How does a small protein grip a surface that is partly oily and partly polar? On this target, a RiboL-PSP-HEPN domain-containing protein from Paraburkholderia, aliphatic side chains lie among histidines and charged groups. A binder has to cover the hydrocarbon without cutting polar atoms off from both water and hydrogen-bond partners. All the structures here are computed, and every shift in binding is a model's judgment of a predicted interface, not a measurement.

The target's sequence is: MSFDTDWWAHTEAPANPHRIFLDSYHHVGDILADHGGADGTSLINRMVFVQQFGALEAYLGDTLVKQVMADTGAVRKLLRSDRTLMTRSFGLADVLDEPDIVRREVKSYLKSLLYHRLDQASSLYQNVLDINIWPSPTVRAELFKAVAYRHDCVHRNGYDLEGTKLNIFTKGWVQNIADATKSVADCIEGQL

The starting design, a 64-residue minibinder and our current lead, is: SNLAYLAVLSEEQLERMWRAYVDWENEDDEEKRAVKARKYSLLKLLAQEQYAEYKREEERRRRQ

Co-folded model of the target and the binder:
């Protein structure tokens, strides 16, 4: 089975999630300037927004996995507090057949989460790594609103409840959201 | 991922890629979702190959 992560992702166990994120971020301005649509209904602007938000999602997931798997204390905090992992068990044969089964299971679980659910991601970072992902309340508010527009992009095909095309995806708005995603990544990097 | 390939896609290609993304994201059945993910990945791969050809053609023009 695979995987979904190809749109904005990176994939296989990246050694440096931050660099992968920055590679995506650094193209946003040029694409919008050279090819961006004139108004907020633009498809390419919407795709840049969704892809750059996806780059943040991938960064959050990959960085959390990397930091947790490198820190036995973080693994213990997660195993003892996460409602899903707290009750998971294995038989002795499973452990004999795969000595690293606990680490694989933790890694698989963390990769299965939806990192656009920023409240859940923020709680995981805070509770497991003691990291506050938010550089400011303003950035937090902007990204929660962006999540709501991402939801409408995906589940309403870019239309609001009244059947009108969303027109928020101007070049300026998309660039501002990209900058907000970078500020979250920078904030996390400063605490690693 | 590098977003640069979006720059060389036609509107029709952008719409096709967008529909494939939305279809995948809205699919709850694990087996069907995997099929849709592969379709989206293929469209992305083809777009990236189109971008690579654009870069090769650009390089050829510089040498003339």

Binder helix 1 lies against target H27, H35, V48 and Q51. Helix 2 runs from target L43 and M47 to R150, V154 and H155, and helix 3 meets the target's N-terminal end.

What does Y5W do in helix 1? It is predicted to destabilize the complex. The tyrosine hydrogen-bonds to target Q51, whereas tryptophan only grazes target F3 and D4. The pose shifts, and although binder Y40 gains target F3, helix 2 loses contacts with target L43, R46 and M47. The cost may reflect that rearrangement as well as the missing hydroxyl.

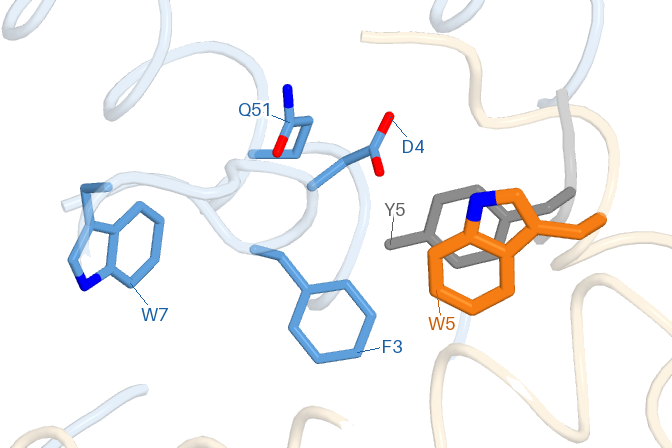
Y5W near target F3, D4 and Q51, with the old side chain gray, the new one orange and target residues blue. Throughout, dashed lines are the polar contacts of just the one model drawn; only those that persist from model to model count as bonds in the text.

How does M17V+N26E fare in helix 2? Predicted stability is about unchanged. Valine still rests on target M47. Glutamate gives up the asparagine's hydrogen bonds to target H155 and the V154 backbone, so those bonds may be dispensable, unless valine offsets their loss. Neither change is kept.

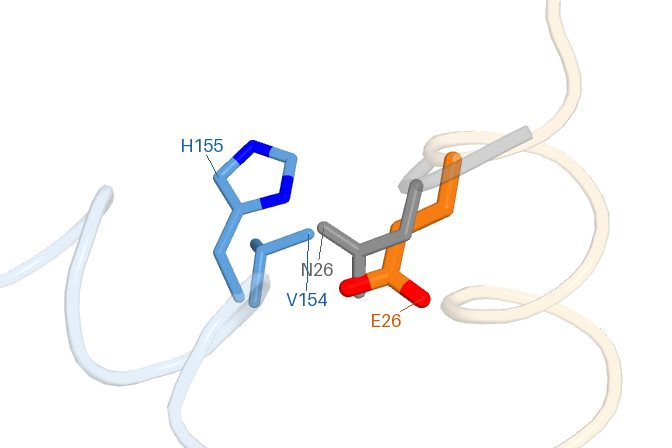
N26E beside target V154 and H155.

What about W24R, also in helix 2? This mutant is predicted to stabilize the complex and becomes the current lead. The tryptophan has no steady target partner, and arginine merely brushes target T5. The new contacts arise in helix 3, where binder R38 meets target W7, binder L45 meets target W8, and binder Y40 hydrogen-bonds to target Q51. The benefit seems indirect, perhaps from letting that helix settle closer.

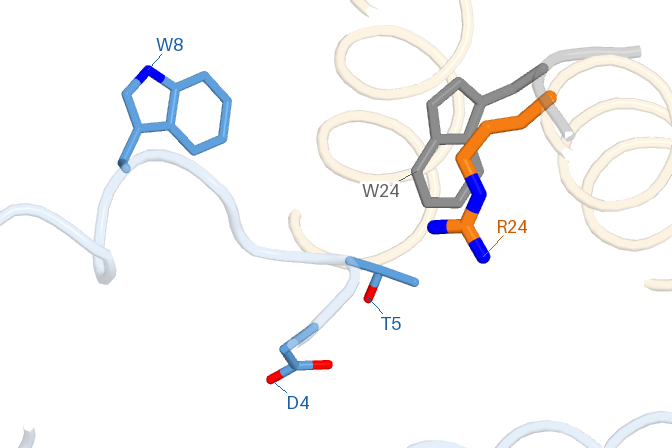
W24R near target D4, T5 and W8.

What follows from M17H? The model predicts that it greatly destabilizes the complex. Methionine lies against target M47, but the histidine mutant has no reliable pose from which to read contacts. Since valine is tolerated in the earlier pair, a plausible inference is that this spot needs a nonpolar side chain and accommodates a polar ring poorly.

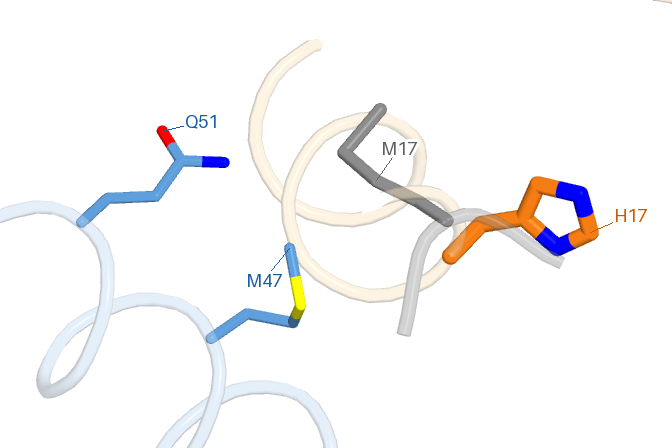
M17H laid onto the earlier design's pose, with target M47 and Q51.

Does S1N matter, at the binder's tip? It leaves predicted stability much as it is, and is set aside. Serine skims target S24, and asparagine skims target I20 and S24. Neither polar residue appears to hold much.

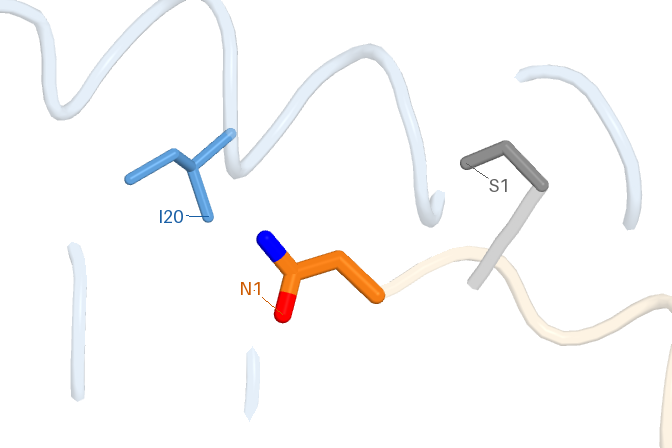
S1N near target I20, with the old binder laid onto the new pose.

How does the complex respond to L45F in helix 3? No real difference is predicted, so leucine stays. It sits against target W8, while phenylalanine finds no lasting partner. That leucine contact therefore seems to contribute little by itself.

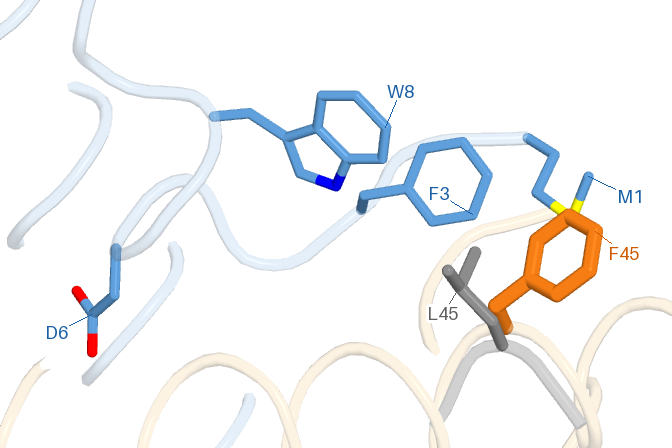
L45F with target M1, F3, D6 and W8.

What comes of L3I+A4L, at the start of helix 1? Together they are predicted to stabilize the complex, and both join the current lead. Isoleucine keeps target Q51 and adds H27, V28 and I31. Leucine presses on target H27 and I31, which alanine hardly reaches. Better coverage of this patch probably outweighs the loss of binder Y5's hydrogen bond and binder L6's packing, though neither change can be credited alone.

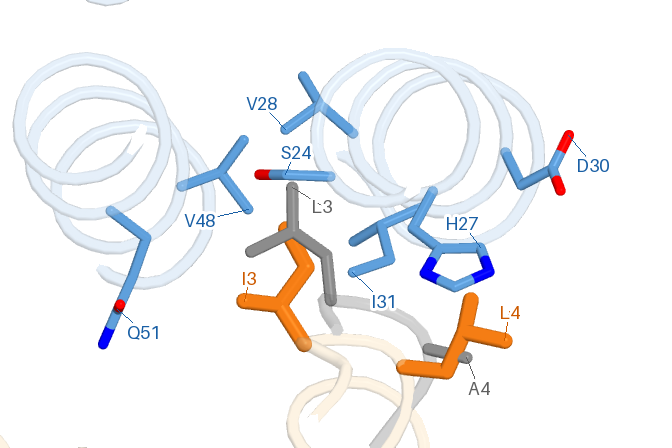
L3I+A4L among target H27, V28, I31 and Q51.

And N2T+L4H, in the same region? The pair is predicted to destabilize the complex. Threonine hydrogen-bonds to target H27, where asparagine simply packs, and binder R24 gains a salt bridge to target D6. Histidine, however, keeps only target H27 and loses I31. Uncovering that hydrocarbon is a likely cost, although the two changes are not separated.

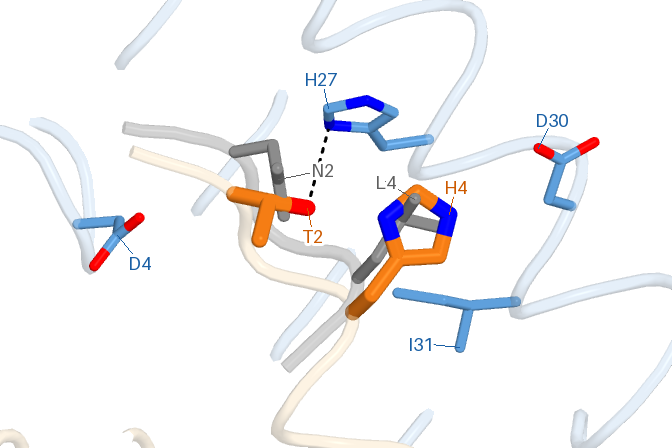
N2T+L4H near target H27, D30 and I31.

Where does L4F+E25Q take us, with changes in helices 1 and 2? It is predicted to destabilize the complex severely. Phenylalanine retains target H27 and I31 and reaches D30, but binder I3 loses target H27. Glutamine still lies on target V154 yet, being neutral, cannot keep the salt bridge to target R150. Crowding by the ring, the lost charge, or both could be responsible.

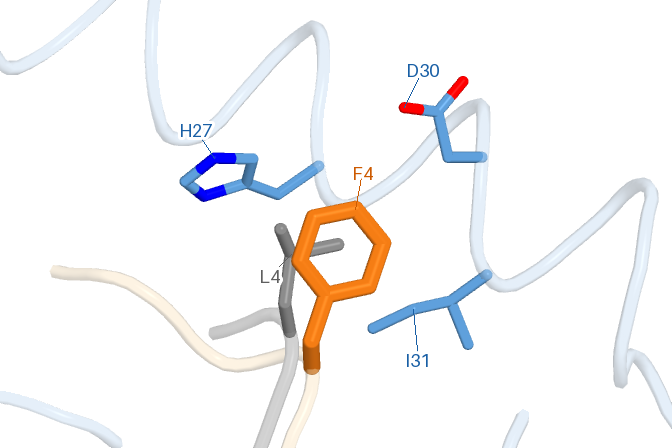
L4F beside target H27, D30 and I31.

What is the effect of L6F in helix 1? The computed stability hardly moves, and the change is dropped. Leucine is only loosely in touch with the target, while phenylalanine nestles against target I44, M47 and V48. The contacts do not explain why this brings no gain.

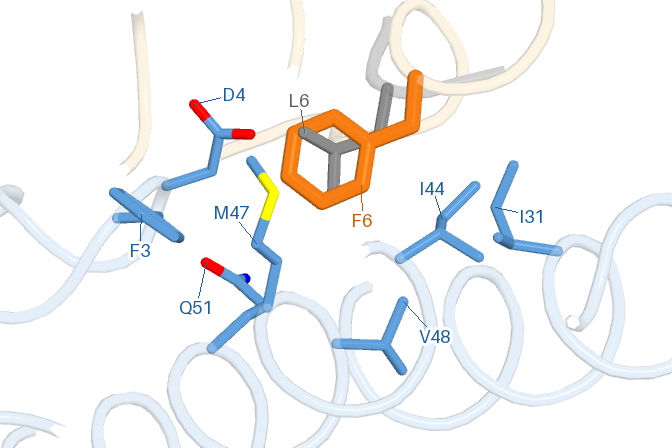
L6F with target I44, M47 and V48.

How about L14M in helix 2? This mutant is predicted to be about as stable as the current lead, which stands. Methionine keeps target M47 and trades L43 for I44. The pose shifts, with helix 1 gaining contacts while binder W18 loses target M47, so the gains and losses may cancel.

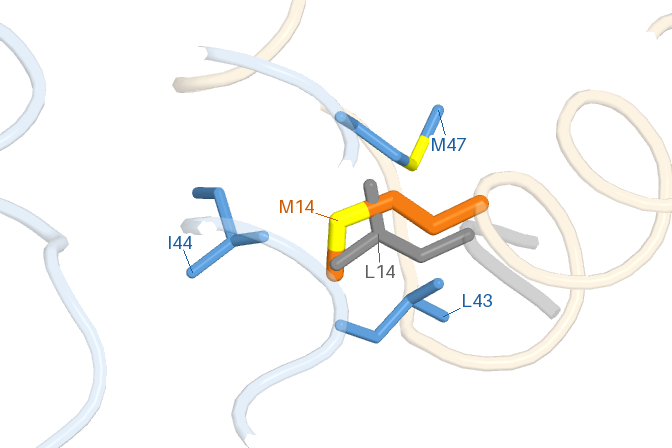
L14M against target L43, I44 and M47.

What happens with N2E+N26D? These changes are predicted to destabilize the complex sharply, and no trustworthy pose emerges. In the current lead, binder N2 rests on target H27, and binder N26 hydrogen-bonds to target H155 and the V154 backbone. Aspartate cannot donate a hydrogen bond as asparagine can, but glutamate at 26 is tolerated alongside M17V. The trouble could lie in the shorter acid, the new charge at position 2, or their combination.

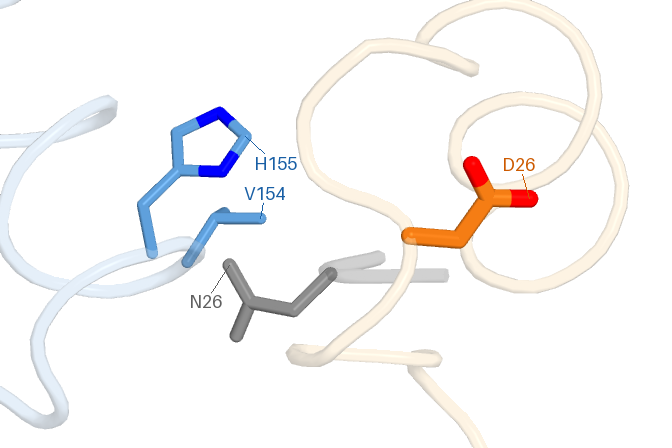
N26D beside target V154 and H155.

What does L6M bring to helix 1? The prediction is essentially neutral, and leucine remains. Methionine turns leucine's glancing approach into packing on target I44 and M47. As with phenylalanine, closer contact earns nothing evident, suggesting a position that accepts several nonpolar shapes.

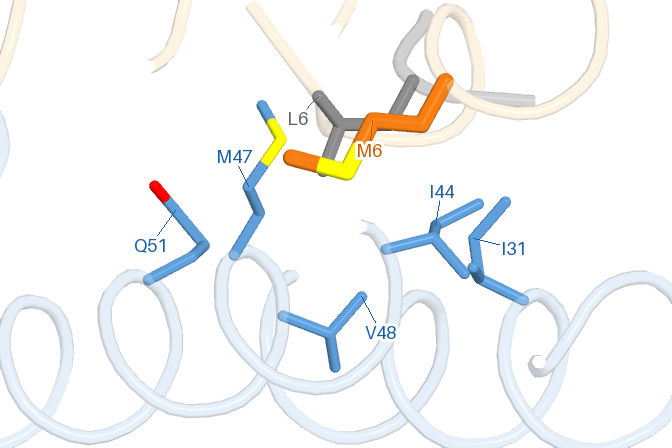
L6M with target I44, M47 and V48.

And A7M, one residue along? Methionine is predicted to stabilize the complex and is carried into the current lead. Alanine touches target H35 alone, while the longer, flexible chain spans target H35 and I31. Covering more of I31 probably accounts for the gain, despite lost packing of binder W18 on target R46 and binder N26 on target H155.

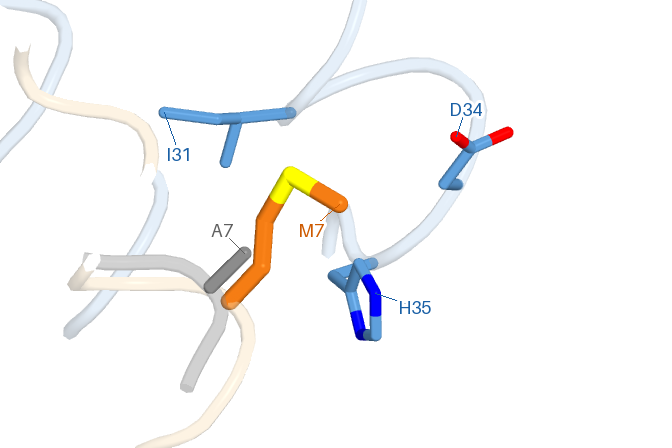
A7M near target I31, D34 and H35.

Does R19Q in helix 2 make a difference? Next to none is predicted, and arginine is retained. Both side chains only brush target N157, so the positive charge at this edge seems to matter little.

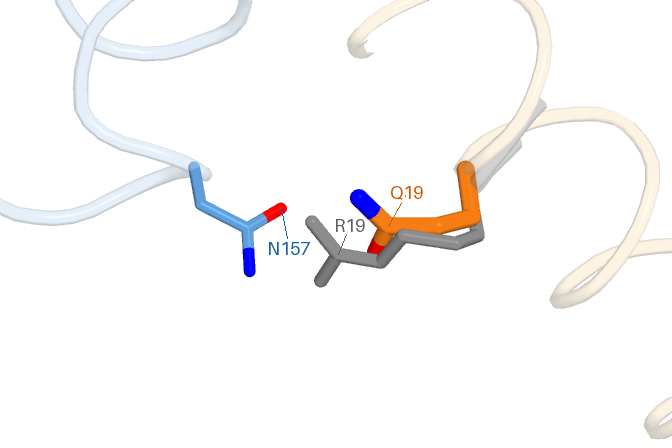
R19Q beside target N157.

The best design overall carries L3I+A4L+A7M+W24R. It has a confidently modelled interface and is predicted to form a far more stable complex than the starting design.

Its sequence is: SNILYLMVLSEEQLERMWRAYVDRENEDDEEKRAVKARKYSLLKLLAQEQYAEYKREEERRRRQ

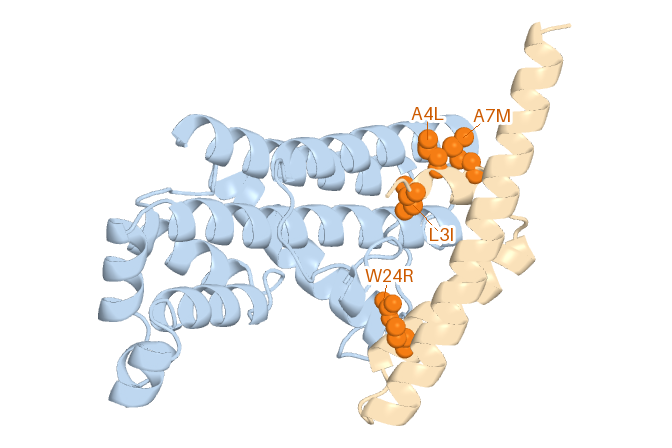
The whole final complex, with the target pale blue, the binder pale orange and side chains that differ from the start as orange spheres.

So what does this target want from a binder? The predictions favor aliphatic side chains over the patch formed by target H27, I31 and H35, supplied by binder I3, L4 and M7. They also favor nonpolar cover for target L43, I44 and M47, shared between binder L14 and M17. Binder W18 and Y21, never varied, extend that surface to target F3, V50, C153 and V154, while binder Y40 and S41 meet target F3 and W8.

At the polar end, binder N26 hydrogen-bonds to target H155 and the V154 backbone. Keeping it and binder E25 is the cautious choice, although neither is tested alone and the final model shows E25 on target V154 without a clear salt bridge. Arginine is favored over tryptophan at binder position 24, while positions 1, 6, 19 and 45 tolerate the alternatives tried.

The predictions argue against histidine at binder position 17, tryptophan at 5, and the pairs N2T+L4H, L4F+E25Q and N2E+N26D. They favor extra nonpolar reach around target I31, but give no reason to expect that added contact will help everywhere.